# Mutating a nanobody against an FeS cluster biogenesis protein

The target is the FeS cluster biogenesis domain-containing protein from Bombilactobacillus mellifer: MTGQLFFRPEVAQRIQKAQKPGCVLVLDFEDGSGPFNQQALSCSFDVNFSLLVVPVQSVTTAYPLVVTSNLGPVYTKNNTKLYLDSTIVFQQPPHTRTIRMQNDSGMISGNIPLRVIKTAAKPD

The starting nanobody, numbered sequentially along its chain, is: EVQLVESGGGLVEAGGSLRLSCVASGLTSSIYLMAWFRQVPGQEREFVSHIFWSPDITYYADSVKGRFTISRDNAKNAMYLQMNELKPDDTAVYYCAAIRPGLYYLSDPDDYDFWGQGTQVTVSS

All structures and binding outcomes here come from computation, and none has been measured.

## Round 1

With methionine in place of the nanobody's His50 and glutamine in place of Gly102, computed binding goes down sharply against the starting design, our reference. His50, in CDR2, hydrogen-bonds to and packs against the target's Tyr75. Gly102, in CDR3, hydrogen-bonds through its backbone to the target's Thr68. The variant has no reliable pose; a lost histidine hydrogen bond or crowding by glutamine could be responsible.

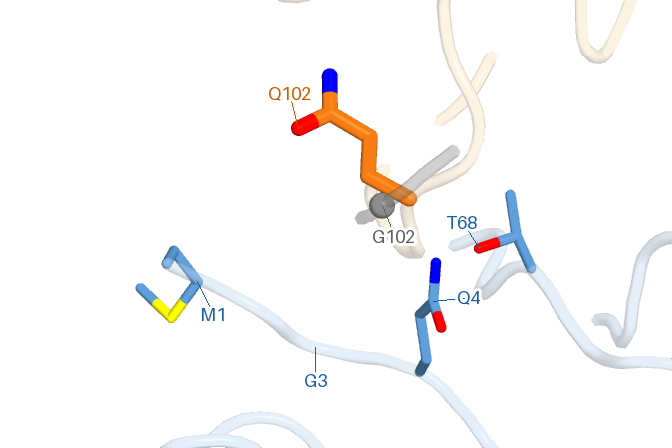
Glutamine (orange) in place of Gly102 (gray), with the variant overlaid on the reference pose near target Met1, Gly3, Gln4 and Thr68 (blue). Only one of the repeated predictions is pictured each time, with dashes for its possible hydrogen bonds; the text follows the consensus of the predictions, so the two can differ.

## Round 2

Tyrosine in place of Pro101 and leucine in place of Gly102 are computed to be strongly unfavorable. Both original CDR3 residues lie against the target's Thr68, and the model cannot place the variant with confidence. Proline restricts a backbone while glycine allows tight approaches, so two bulky replacements may distort this stretch.

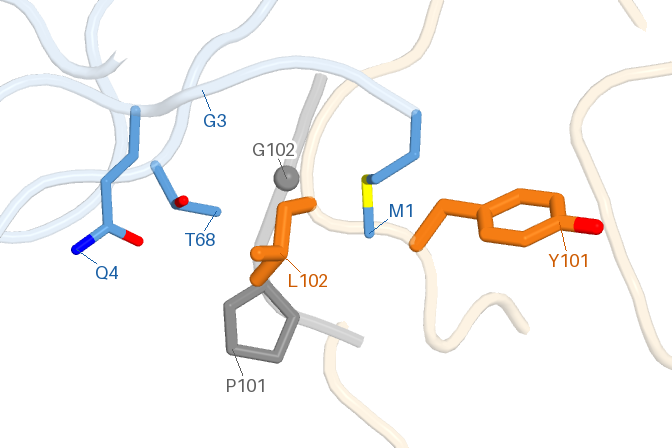
Tyrosine and leucine in place of Pro101 and Gly102, beside target Gln4 and Thr68.

## Round 3

Glycine in place of Tyr32, with tyrosine in place of Phe52, sends computed binding far down. In CDR1, Tyr32 rests on the target's Thr68 and Gly72 and hydrogen-bonds to the backbone of Ser69 and Gly72. Phe52, in CDR2, covers target Gly72 and Pro73. No dependable pose remains. Losing the whole Tyr32 side chain is a plausible cause, though the added hydroxyl at 52 may contribute.

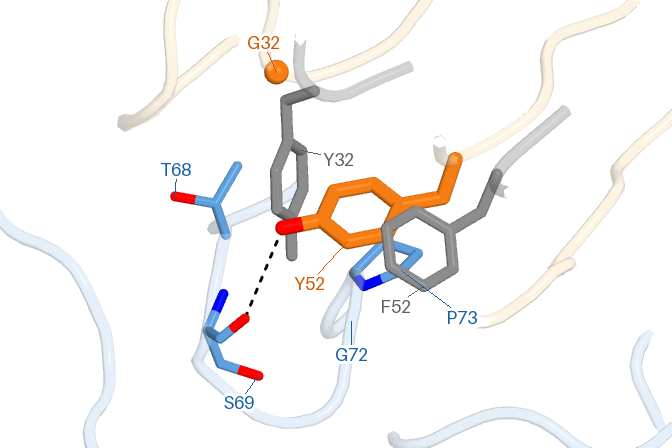
Glycine and tyrosine in place of Tyr32 and Phe52, near target Thr68, Ser69, Gly72 and Pro73.

## Round 4

Computed binding drops steeply with glutamate in place of the nanobody's Tyr59 and leucine in place of Tyr105. Tyr59 sits in CDR2 against the target's Val56, Val59 and Tyr75, a largely hydrophobic patch that probably suits a charge poorly. Tyr105, in CDR3, contacts target Pro64, Leu65 and Asn78, making a hydrogen bond to Asn78 that leucine's side chain cannot form. The variant's placement is uncertain.

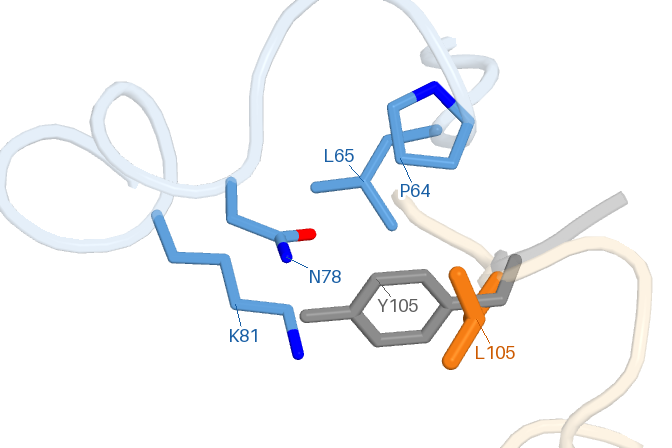
Leucine in place of Tyr105, with target Pro64, Leu65, Asn78 and Lys81.

## Round 5

Pairing glycine in place of Tyr32 with isoleucine in place of Tyr104 is computed to be very unfavorable. Tyr104, in CDR3, lies on the target's Val66, and their backbones share a hydrogen bond. Isoleucine could keep such a bond in principle, but no convincing pose emerges. With Tyr32's contacts also removed, its own effect is unclear.

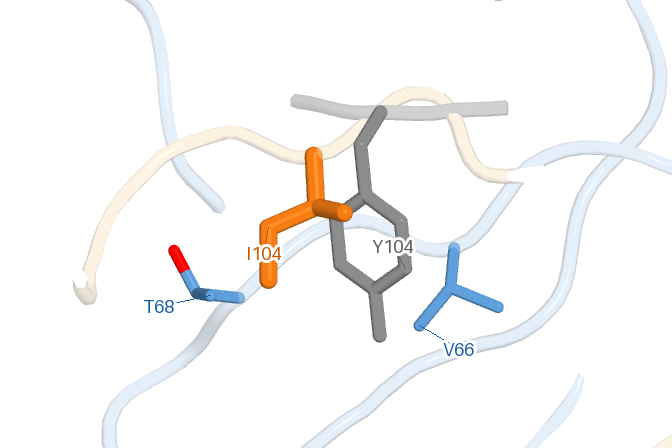
Isoleucine in place of Tyr104, next to target Val66 and Thr68.

## Round 6

With only phenylalanine in place of Tyr104, computed binding goes down. The mutation removes just a hydroxyl, and both the packing and the backbone hydrogen bond with target Val66 survive. The contacts do not explain the decline.

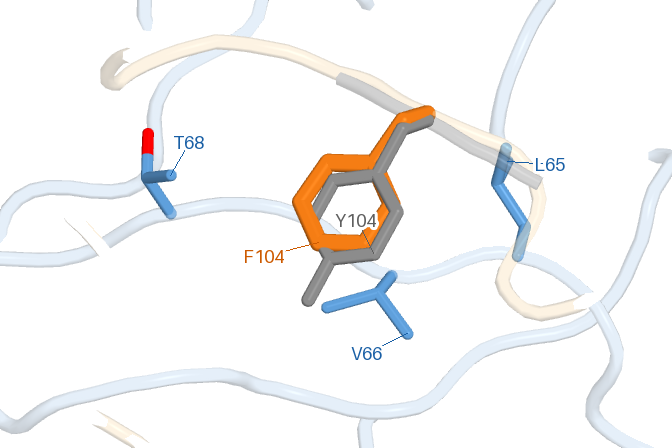
Phenylalanine in place of Tyr104, alongside target Leu65, Val66 and Thr68.

## Round 7

Asparagine in place of Tyr32 is computed to be unfavorable on its own, and the pose becomes unreliable. Asparagine can form hydrogen bonds, but it is shorter and has no ring. It probably cannot both cover the target's Thr68 and reach the backbone of Ser69 and Gly72. The starting design is still the reference.

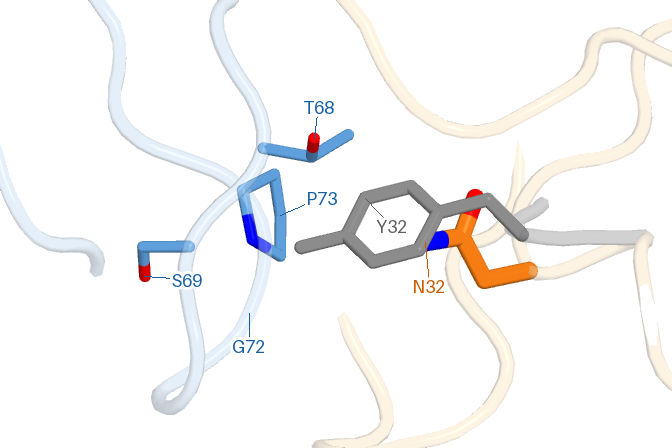
Asparagine in place of Tyr32, facing target Thr68, Ser69, Gly72 and Pro73.

## Round 8

Serine in place of Phe52 and serine in place of Asp56 send computed binding sharply up. Ser52 keeps the contact with target Pro73 but gives up Gly72, while the nanobody's Pro55 newly settles against target Leu71 and Gly72. Position 56 has no lasting target contact before or after.

Removing the ring may let CDR2 lie closer, though losing aspartate's charge or changing the loop's shape could matter too. Neither mutation is tested alone, and both carry forward in the new reference.

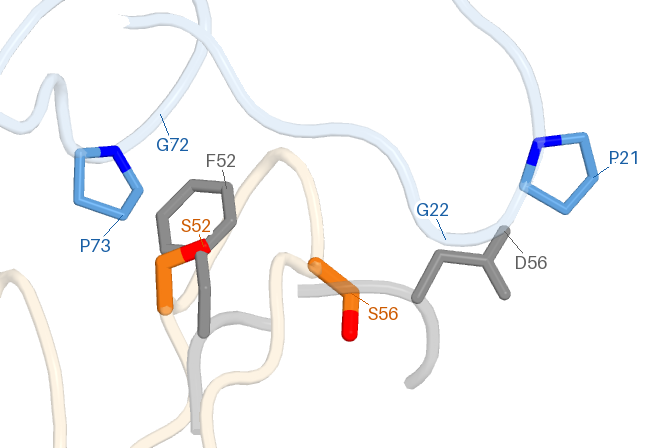
Serines in place of Phe52 and Asp56, with target Pro21, Gly22, Gly72 and Pro73.

## Round 9

Phenylalanine in place of Tyr104, now on the two-serine reference, is computed to be favorable. Its contacts with target Val66 are unchanged. Elsewhere, the nanobody's Leu103 gains a contact with target Thr2, and its Tyr59 loses a hydrogen bond to the backbone of target Val59.

The same mutation lowered computed binding in round 6, so its effect seems to depend on the surrounding design, for reasons the contacts leave unclear. Phe104 joins the reference.

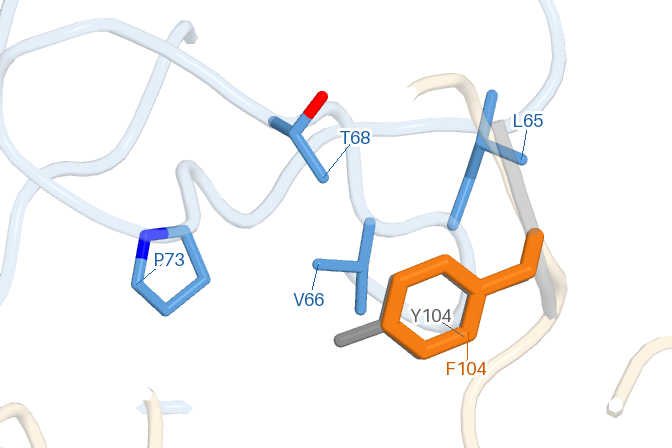
Phenylalanine in place of Tyr104, near target Leu65, Val66, Thr68 and Pro73.

## Round 10

Computed binding goes down a long way with serine in place of Tyr32 and leucine in place of Tyr105, leaving no trustworthy pose. In the reference, Tyr32 also touches target Pro73, and Tyr105 still hydrogen-bonds to target Asn78. Each tyrosine offers a broad ring with a polar tip, and neither replacement supplies both, which may explain the loss.

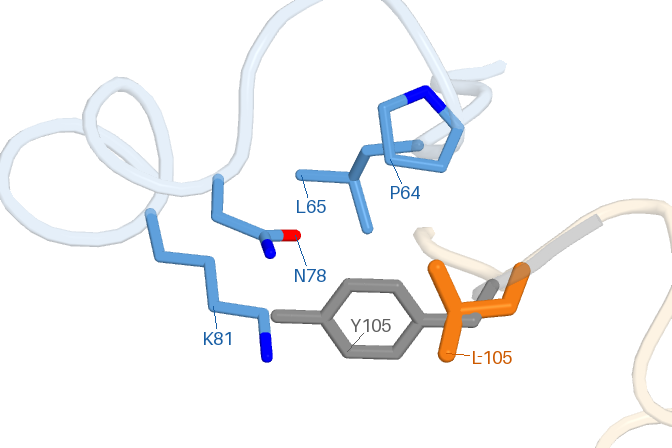
Leucine in place of Tyr105, beside target Pro64, Leu65, Asn78 and Lys81.

## Round 11

Valine in place of Leu33 and valine in place of Leu106 are together computed to be highly unfavorable. Leu33, in CDR1, touches the target's Pro73. Leu106, in CDR3, rests on target Val66 and shares a backbone hydrogen bond with Pro64. The model finds no secure placement for the variant. Valine is hydrophobic too, but its shorter reach may leave a gap at either site.

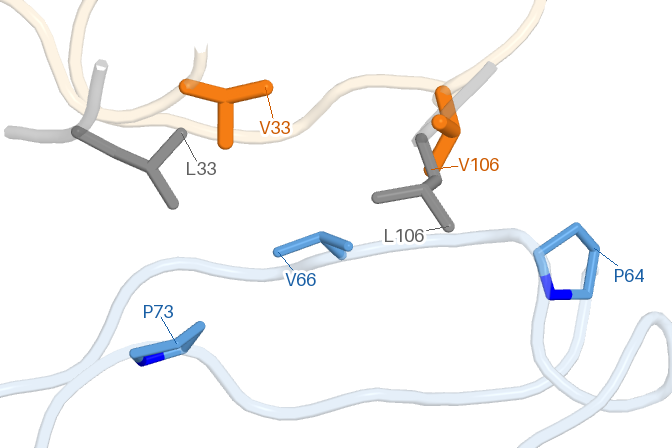
Valines in place of Leu33 and Leu106, with target Pro64, Val66 and Pro73.

## Round 12

With phenylalanine in place of Gly102 and serine in place of Leu103, computed binding falls heavily and the pose is uncertain. Leu103 fits among the target's Thr2, Leu65, Val67 and Lys81, a space that small, polar serine would probably fill poorly. A ring at 102 may also obstruct the close backbone approach to target Thr68.

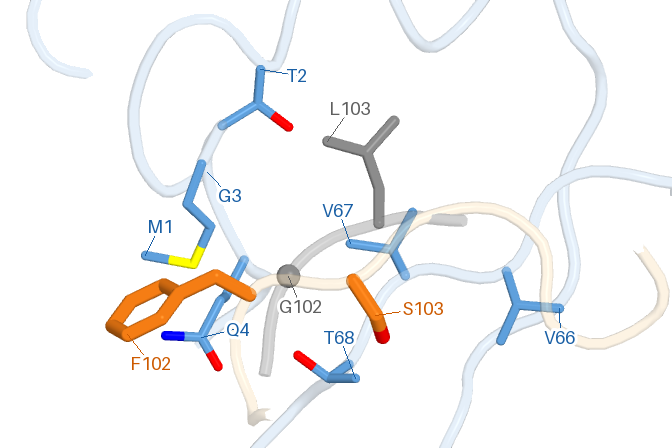
Phenylalanine and serine in place of Gly102 and Leu103, overlaid on the reference pose near target Thr2, Val67 and Thr68.

## Round 13

Phenylalanine in place of Ser52, together with leucine in place of Phe104, takes computed binding well down. The reference has Ser52 against target Pro73 and Phe104 against target Val66; the variant has no reliable pose. The starting design has a defined interface with Phe52, so that ring's return may not be the whole explanation, and losing the ring at 104 could contribute.

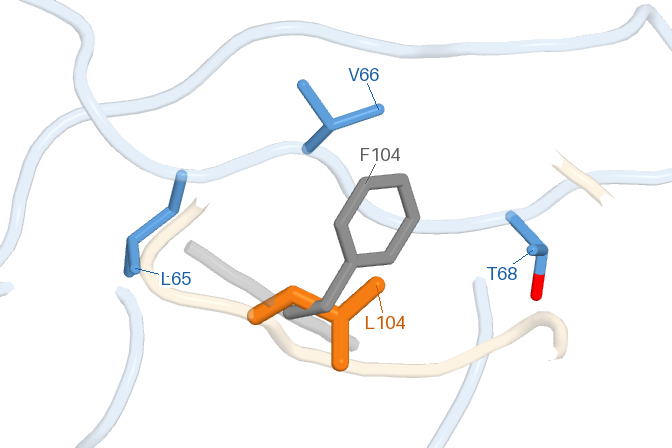
Leucine in place of Phe104, next to target Leu65, Val66 and Thr68.

## Round 14

Lysine in place of Phe104 is computed to be strongly unfavorable by itself, and the model cannot settle on a placement. A flexible, charged side chain replaces a flat ring on the target's hydrophobic Val66. Poorer packing there may also unsettle the backbone hydrogen bond between the two positions.

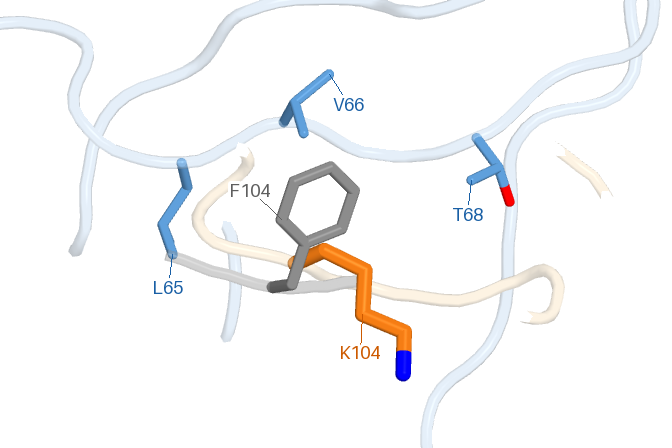
Lysine in place of Phe104, near target Leu65, Val66 and Thr68.

## Round 15

Computed binding goes down markedly with leucine in place of Pro101 and valine in place of Phe104, again without a dependable pose. Pro101 only grazes the target's Gln4 and Thr68, so any value it has may lie in shaping CDR3. Valine offers target Val66 less surface than a ring does. Either change could account for the drop.

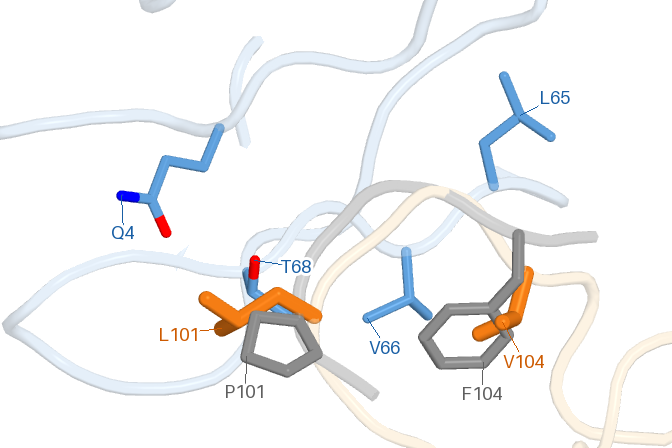
Leucine and valine in place of Pro101 and Phe104, with target Gln4, Leu65, Val66 and Thr68.

## The resulting design

The best design overall comes from round 9 and carries Ser52, Ser56 and Phe104. Its computed binding is far above the starting design's, and its interface is predicted with confidence.

Its sequence is: EVQLVESGGGLVEAGGSLRLSCVASGLTSSIYLMAWFRQVPGQEREFVSHISWSPSITYYADSVKGRFTISRDNAKNAMYLQMNELKPDDTAVYYCAAIRPGLFYLSDPDDYDFWGQGTQVTVSS

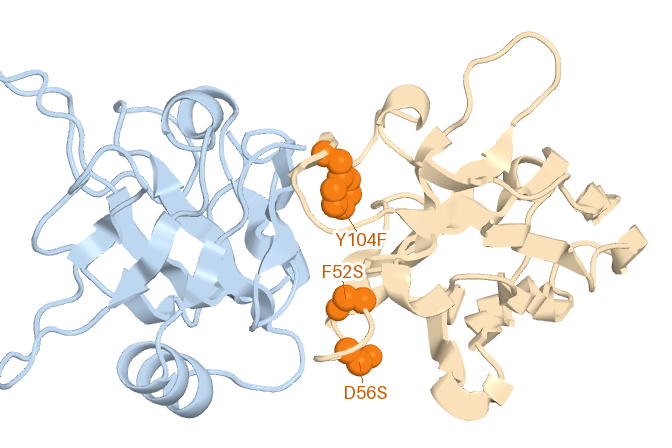
The final complex, with the target pale blue, the nanobody pale orange and the side chains that differ from the start as orange spheres.

## What this target wants

The predictions favor a CDR3 that runs along the target from Pro64 to Thr68, held by backbone hydrogen bonds from nanobody positions 102, 104 and 106. They favor an aromatic ring at 104 over target Val66, with phenylalanine ahead of tyrosine only alongside the two serines. In CDR1, they favor Tyr32, which combines packing with hydrogen bonds to the backbone of target Ser69 and Gly72. In CDR2, they favor serines at 52 and 56 as a pair, with Pro55 against target Leu71 and Gly72.

Other preferences are less certain because those positions change only in pairs. The modelled interface keeps Pro101 and Gly102 by target Thr68, leucines at 33, 103 and 106 for hydrophobic packing, His50 and Tyr59 around target Tyr75, and Tyr105 reaching target Asn78.

The predictions argue most directly against shortening Tyr32 or putting lysine at 104. More tentatively, they discourage bulk at 101 and 102, non-aromatic residues at 104 and 105, a negative charge at 59, and smaller replacements for the interface leucines.